Student: The target is a bacterial 2Fe-2S ferredoxin-type domain-containing protein: MAVLHVTDRDGRNHTLEGAEGWRVMEILRDHGVGVEGICGGACDCATCHVIVAPDWAGRLHPAREDELLKLDELPAIEATSRLSCQILWEEALDGLTLTLAEVN

The starting nanobody, numbered sequentially along its chain, is: ELQLVESGGGLVQAGGSLTVSCAASGRTISNYHMGWSRQAPGKERELVAGIGVLRSTKYADSVKGRFTISRDNAKNTLYLQMNSLKPEDTAMYYCAALDYRGSGAWRLERYQYWGQGTQVTVSG

The predicted pose of the binder on its target:
């Protein structure tokens, strides 16, 4: 069983079972953790902004140019910032640890 | 606080190349989105190139493929390499910075710090 560890914007920790092939944003939304509205997985909403734990950042596929362009537009980005709509869940990511970034 | 000083402007013939530089002092640029804007006589200032804290780059359509923005955080310097220059590239070029905590790195009006500019004149 592969799980995602999330710290939400209130500082609460969640352990969420991942579904192979889902975007991390979809896992979060399915569990009611932090993602609201109609973000359809395009790189155009701030609610997908997550901060990946440093131990995990290098294990993810590198962000594509479109993702980096959107990230650099958002406030308070960090070196390991990603958009959760751009991370595809796979069982190799068991234990992936991230924190939801502030929306504004 | 962060201060920006441009250099490297000058007169160049159409089709030529030029590199302008922006030396930063007071703070490191590593936590700043950086950009180059330009203003020609009688025209509004426009953002021609930006490079984010995460090093993503964006260019105005008028300069894509000809200009390359880069940053050297260790030297605290921003660069703009301009190739295949045209007379319409003639303008005062300004270095600009936006703190990483601000949003709108690709919006000219969001930039907080500005240099004095360096003149680029393209003849022919």
């Amino acid at each position: 069983m592969a799980v995602l560890h999330v710290t939400d914007r209130d500082g609460r920790n969640h352990t969420l079972e991942g579904a192979e092939g889902w975007r991390v944003m979809e896992i979060l939304r399915d569990h009611g953790v932090g993602v609201e509205g109609i973000c359809g997985g395009a790189c155009d909403c701030a609610t997908c902004h997550v901060i990946v734990a440093p131990d995990w950042a290098g294990r993810l596929h590198p962000a594509r140019e479109d993702e980096l362009l959107k990230l650099d537009e958002l406030p308070a980005i960090e070196a390991t910032s990603r958009l959760s709509c751009q991370i595809l869940w796979e069982e190799a990511l068991d234990g992936l640890t991230l924190t939801l970034a502030e929306v504004n | 606080e962060l201060q920006l000083v441009e250099s490297g402007g000058g007169l160049v013939q159409a089709g030529g190349s030029l590199t302008v530089s922006c030396a930063a002092s007071g703070r490191t640029i590593s936590n700043y989105h950086m950009g180059w804007s330009r203003q020609a006589p009688g025209k509004e200032r426009e953002l021609v190139a930006g490079i984010g804290v995460l090093r993503s780059t964006k260019y105005a359509d008028s300069v894509k493929g000809r200009f390359t923005i880069s940053r050297d955080n260790a030297k605290n310097t921003l660069y703009l390499q301009m190739n295949s220059l045209k007379p319409e590239d003639t303008a005062m070029y300004y270095c600009a910075a936006l703190d990483y905590r601000g949003s709108g790195a690709w919006r000219l009006e969001r930039y907080q710090y500005w240099g004095q500019g360096t003149q680029v004149t393209v003849s022919g």

Tutor: All structures here are modeled, and the effects on binding are estimates that no experiment has tested.

Student: What does G52W+L54K do in the nanobody's CDR2?

Tutor: It makes a far poorer predicted binder, with no reliable placement on the target. Originally G52 grazes target D72, while L54 nestles against target L68, L71, D72 and I77. Added bulk or a charge among greasy side chains could be responsible; this candidate cannot separate them.

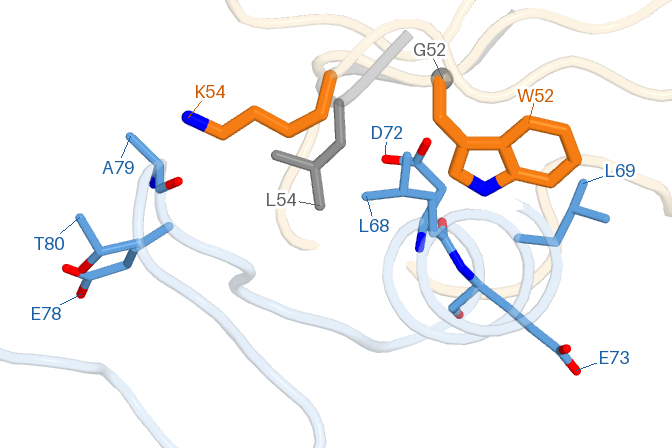
G52W+L54K overlaid on the parent's pose, with old side chains gray, new ones orange and target residues, including L68, L69 and D72, blue. These views use one predicted model apiece and draw its polar contacts as dashes; only those that persist from model to model count as bonds in the text.

Student: What about R101K in CDR3?

Tutor: Predicted binding is essentially unchanged, so the parent sequence stays. Both side chains are positive, and both only skim target P75 and A76.

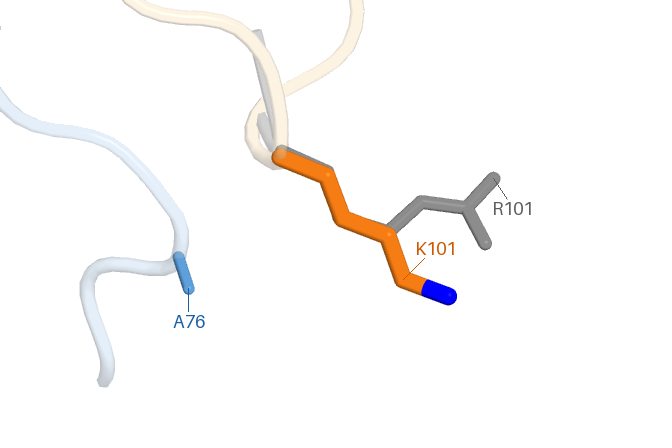
R101K beside target A76.

Student: And L54R by itself?

Tutor: The calculation strongly disfavors it and finds no convincing bound arrangement. Leucine's partners L68, L71 and I77 form a hydrophobic patch on the target, which probably accommodates a long, charged side chain badly, despite the acidic residues nearby.

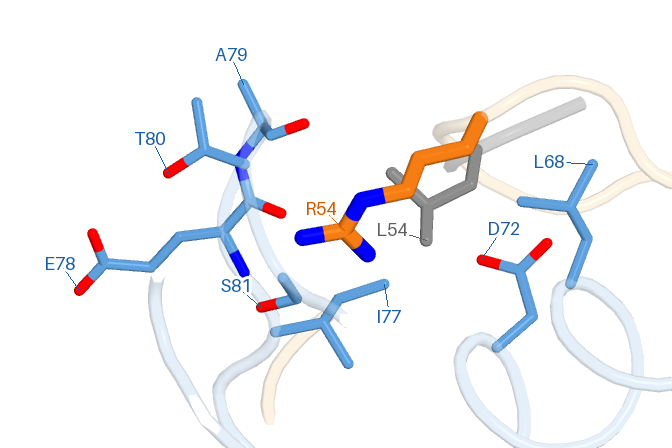
L54R overlaid on the parent's pose, near target L68, D72 and I77.

Student: How does Y100W+S103R in CDR3 fare?

Tutor: It is expected to hurt. In the parent sequence, Y100 touches target A76 and shares a backbone hydrogen bond with it, while S103 rests on target P75. Larger residues may fit this loop badly, but the candidate's placement is uncertain and neither edit can be singled out.

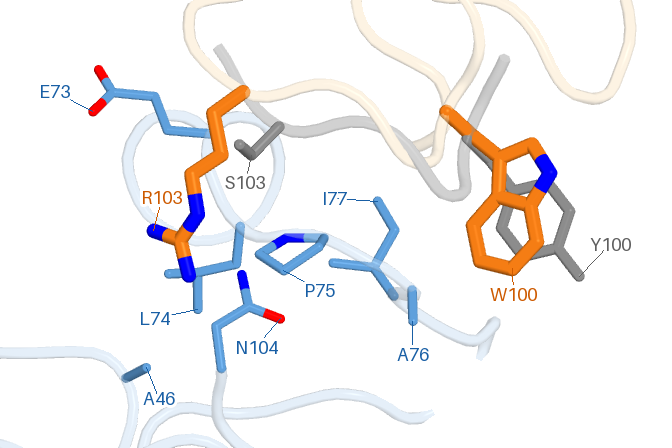
Y100W+S103R with target P75, A76 and I77.

Student: What happens with V53F in CDR2?

Tutor: This is a far better predicted binder and becomes the parent sequence. Like valine, phenylalanine contacts target I77 and hydrogen-bonds through its backbone to target D72, but it also reaches E78. Covering more of the target loop plausibly outweighs the loss of binder Y100's backbone bond to A76.

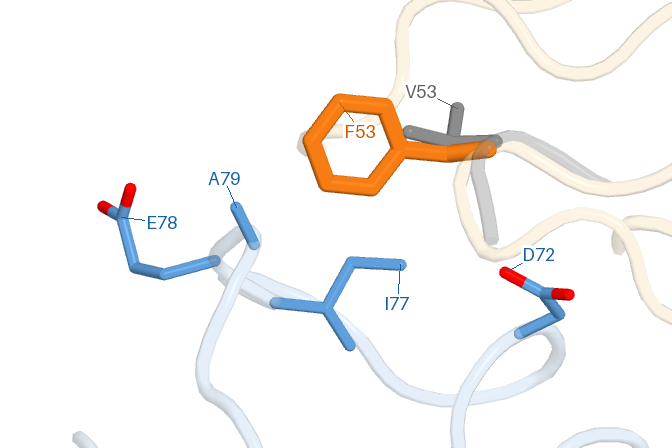
V53F with target D72, I77, E78 and A79.

Student: What about S56G+Y100F on that parent?

Tutor: The pair is expected to hurt badly. S56, in CDR2, lies against target L68 and L69 and hydrogen-bonds to D72 and the L68 backbone; glycine keeps only glancing contact. Binder position 100 touches target I77 with either ring. That points toward the serine's loss, though the edits are not separated.

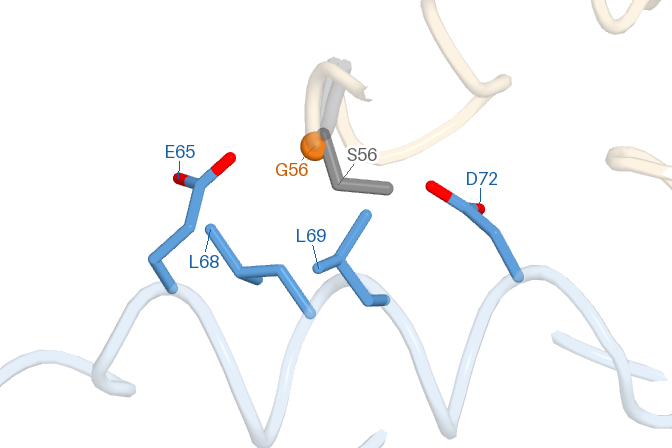
S56G with target E65, L68, L69 and D72.

Student: And W106F in CDR3?

Tutor: The calculation has no real preference, so tryptophan stays. Phenylalanine cannot make tryptophan's hydrogen bond to the target L69 backbone, and binder H33 and S56 each lose a hydrogen bond too. However, the smaller ring covers target L69, D72 and E73, which may compensate.

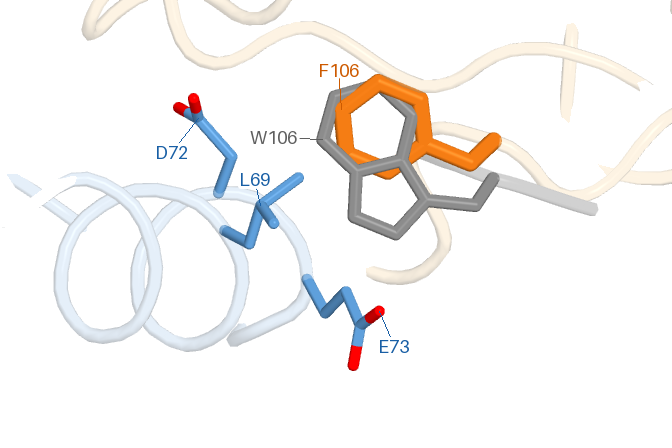
W106F against target L69, D72 and E73.

Student: What does S56N do?

Tutor: It gives a much poorer predicted binder, without a dependable pose. Asparagine can form hydrogen bonds, but its longer side chain probably cannot reproduce serine's close fit to L68 and D72 on the target helix.

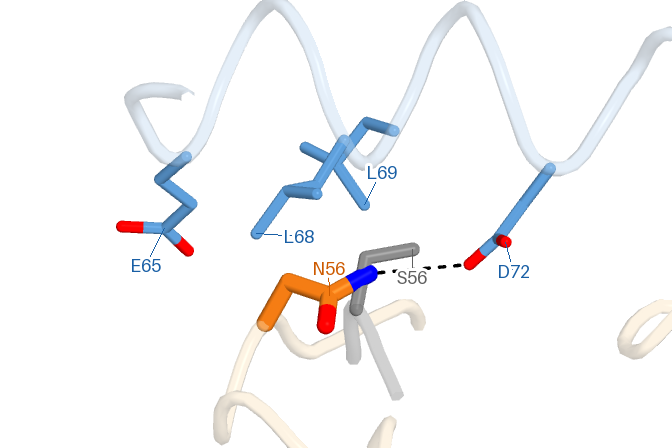
S56N near target E65, L68, L69 and D72.

Student: And S56L?

Tutor: It is heavily disfavored, and the bound arrangement is again uncertain. Leucine might seem suited to target L68 and L69, but it adds bulk and removes the hydroxyl. This position appears to need both small size and hydrogen bonding.

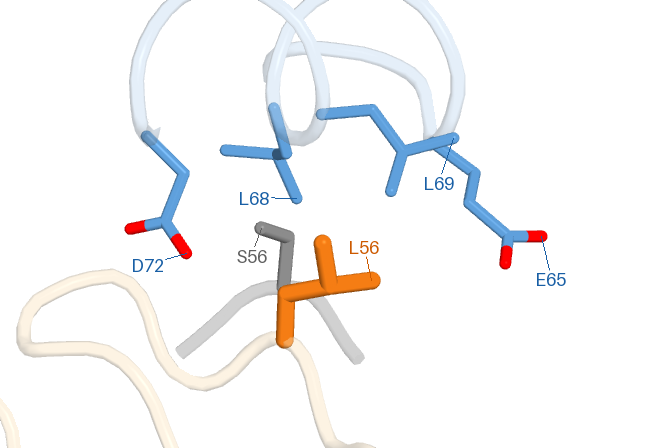
S56L near target E65, L68, L69 and D72.

Student: How about G52Y?

Tutor: The calculation is firmly against it and yields no trustworthy complex. Glycine sits just beside target D72 with no side chain, so a ring there may crowd the helix that CDR2 rests on.

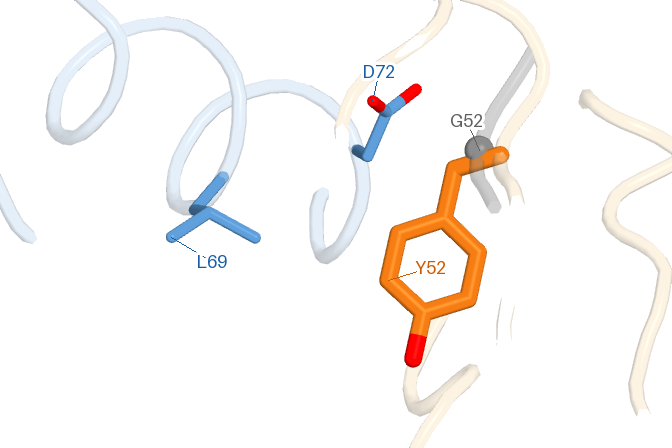
G52Y beside target L69 and D72.

Student: What comes of F53W+S56T?

Tutor: A far poorer predicted binder, which cannot be placed reliably. Tryptophan may be too large for phenylalanine's spot on target I77 and E78, or threonine's extra methyl may disturb the bonds to target L68 and D72. Either or both could matter.

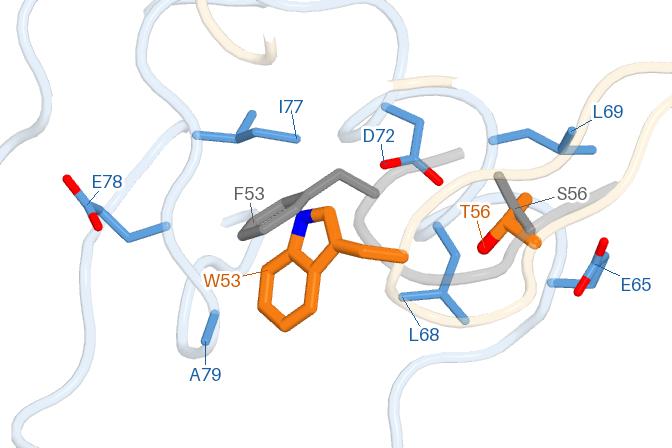
F53W+S56T overlaid on the parent's pose, with target L68, D72, I77 and E78.

Student: What does R101K do now that the binder has F53?

Tutor: Here it is expected to help, and it joins the parent sequence. Arginine and lysine make the same backbone hydrogen bond with target A76, so the contacts do not explain the gain. The edit was neutral earlier, which suggests its value depends on the surrounding sequence.

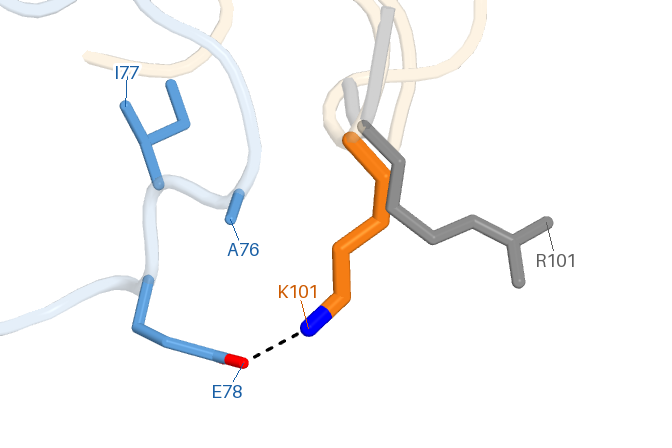
R101K with target A76, I77 and E78.

Student: And W106F on this parent?

Tutor: Predicted binding again stays level, and W106 is retained. The ring still meets target L69, D72 and E73 but loses its hydrogen bond. Binder K58 gains a salt bridge to target E73, and binder A105 a backbone bond to D72, while binder H33, K101 and S103 lose contacts. These shifts may cancel.

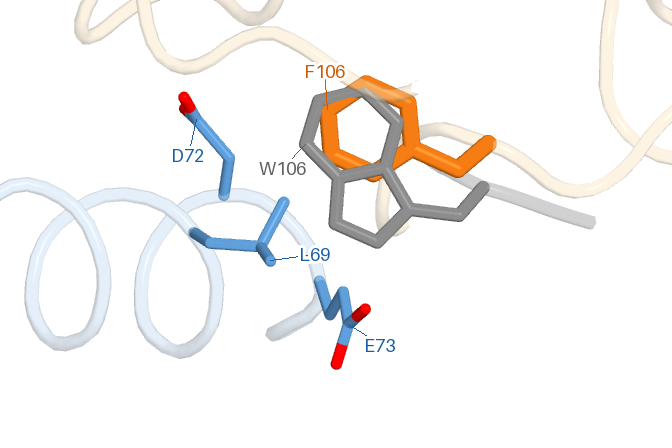
W106F with target L69, D72 and E73.

Student: What about S103A?

Tutor: It is expected neither to help nor to hurt, and is not adopted. Alanine leans on target P75 as serine does, so the hydroxyl seems dispensable here.

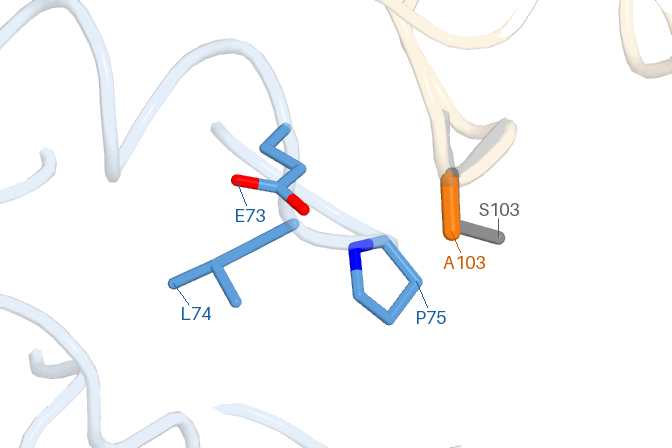
S103A beside target E73, L74 and P75.

Student: How does F53N fare?

Tutor: It is strongly disfavored, with no credible pose. In the parent sequence, phenylalanine spreads across target I77, E78 and A79. A small polar amide probably cannot replace that broad nonpolar surface.

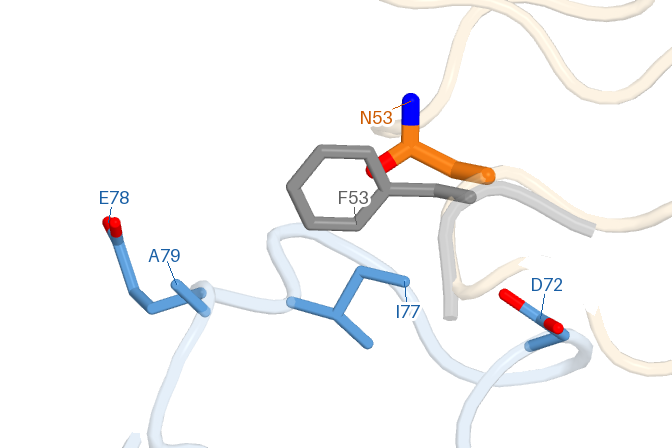
F53N with target D72, I77, E78 and A79.

Student: What about G102V+S103A in CDR3?

Tutor: This candidate is a better predicted binder, and both edits enter the parent sequence. Position 102 still only brushes target L74 and P75, and A103 stays on P75, but binder K101 now also packs against target A76. Since S103A alone was neutral, valine seems to contribute, alone or with alanine, perhaps by restricting the loop's flexibility.

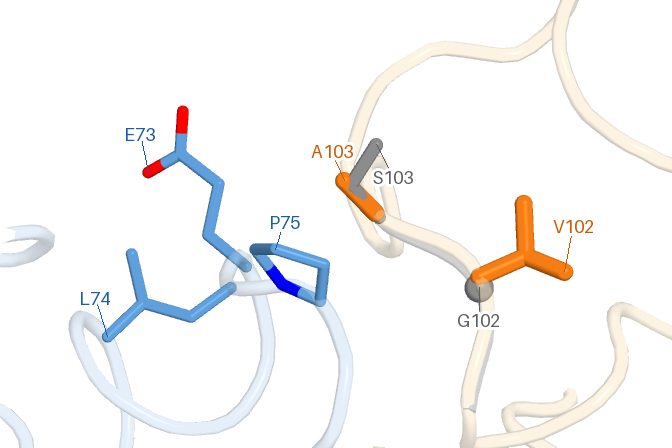
G102V+S103A with target E73, L74 and P75.

Student: What happens with F53V, which restores the starting residue?

Tutor: It is expected to hurt greatly. Valine keeps target D72 and I77 but no longer reaches E78 and A79. Binder K101 also loses its contacts with target A76 and its salt bridge to E78, while binder Y100 returns to A76. The ring thus seems to influence how CDR3 sits as well.

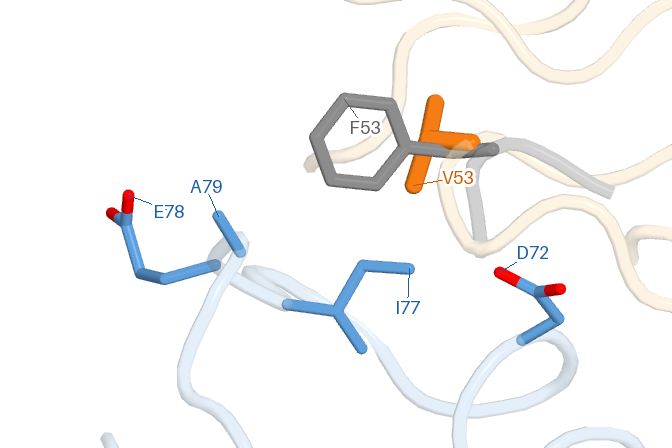
F53V with target D72, I77, E78 and A79.

Student: And L54Y?

Tutor: It is a poorer predicted binder, so leucine stays. Tyrosine keeps leucine's partners and adds a hydrogen bond to the target E78 backbone, and binder K101 gains one to the I77 backbone. Yet binder F53 loses contact with E78, and binder S56 loses its backbone bond to target D72. The larger ring may cost its neighbors more than it adds.

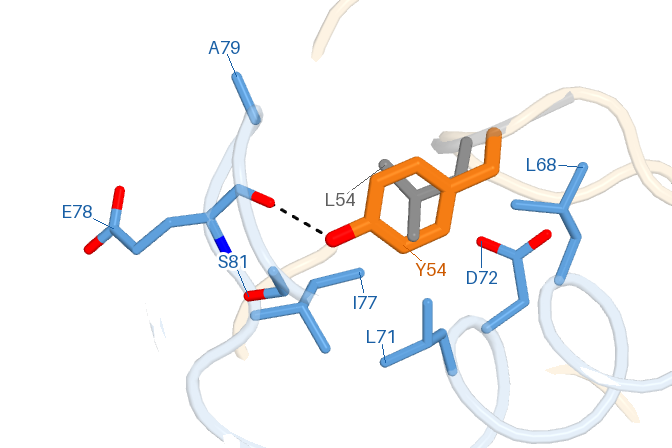
L54Y among target L68, L71, D72, I77, E78 and A79.

Student: Which design comes out best overall?

Tutor: The one carrying V53F+R101K+G102V+S103A, a far better predicted binder than the start, with a confidently modeled interface: ELQLVESGGGLVQAGGSLTVSCAASGRTISNYHMGWSRQAPGKERELVAGIGFLRSTKYADSVKGRFTISRDNAKNTLYLQMNSLKPEDTAMYYCAALDYKVAGAWRLERYQYWGQGTQVTVSG

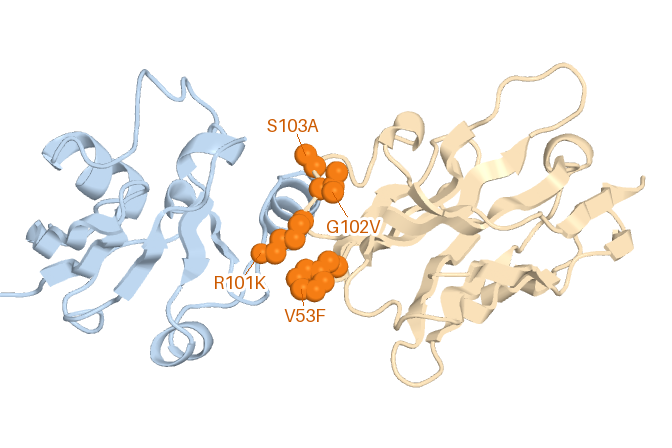
The whole final complex, with the target pale blue, the binder pale orange and side chains that differ from the start as orange spheres.

Student: So what does this target want from a binder?

Tutor: The predictions favor a close fit to both the target helix around D72 and the loop that follows it. Binder H33, F53, L54 and S56 all hydrogen-bond to D72, while the backbones of binder T57 and G104 hold target E65 and E73.

In CDR2, they favor phenylalanine at 53 to cover target I77 through A79, leucine at 54 for the hydrophobic patch, serine at 56 for close hydrogen bonding, and glycine at 52, probably for lack of room.

In CDR3, they favor lysine at 101 once F53 is present, facing target A76 and E78, and valine at 102 together with alanine at 103. Serine or alanine at 103 can rest on target P75, and either tryptophan or phenylalanine serves at 106 against the helix.

They disfavor rings at 52, valine or asparagine at 53, positive charge or tyrosine at 54, and the bulky pair Y100W+S103R. Every candidate that replaces S56 is also a far poorer predicted binder, so that serine is best left in place.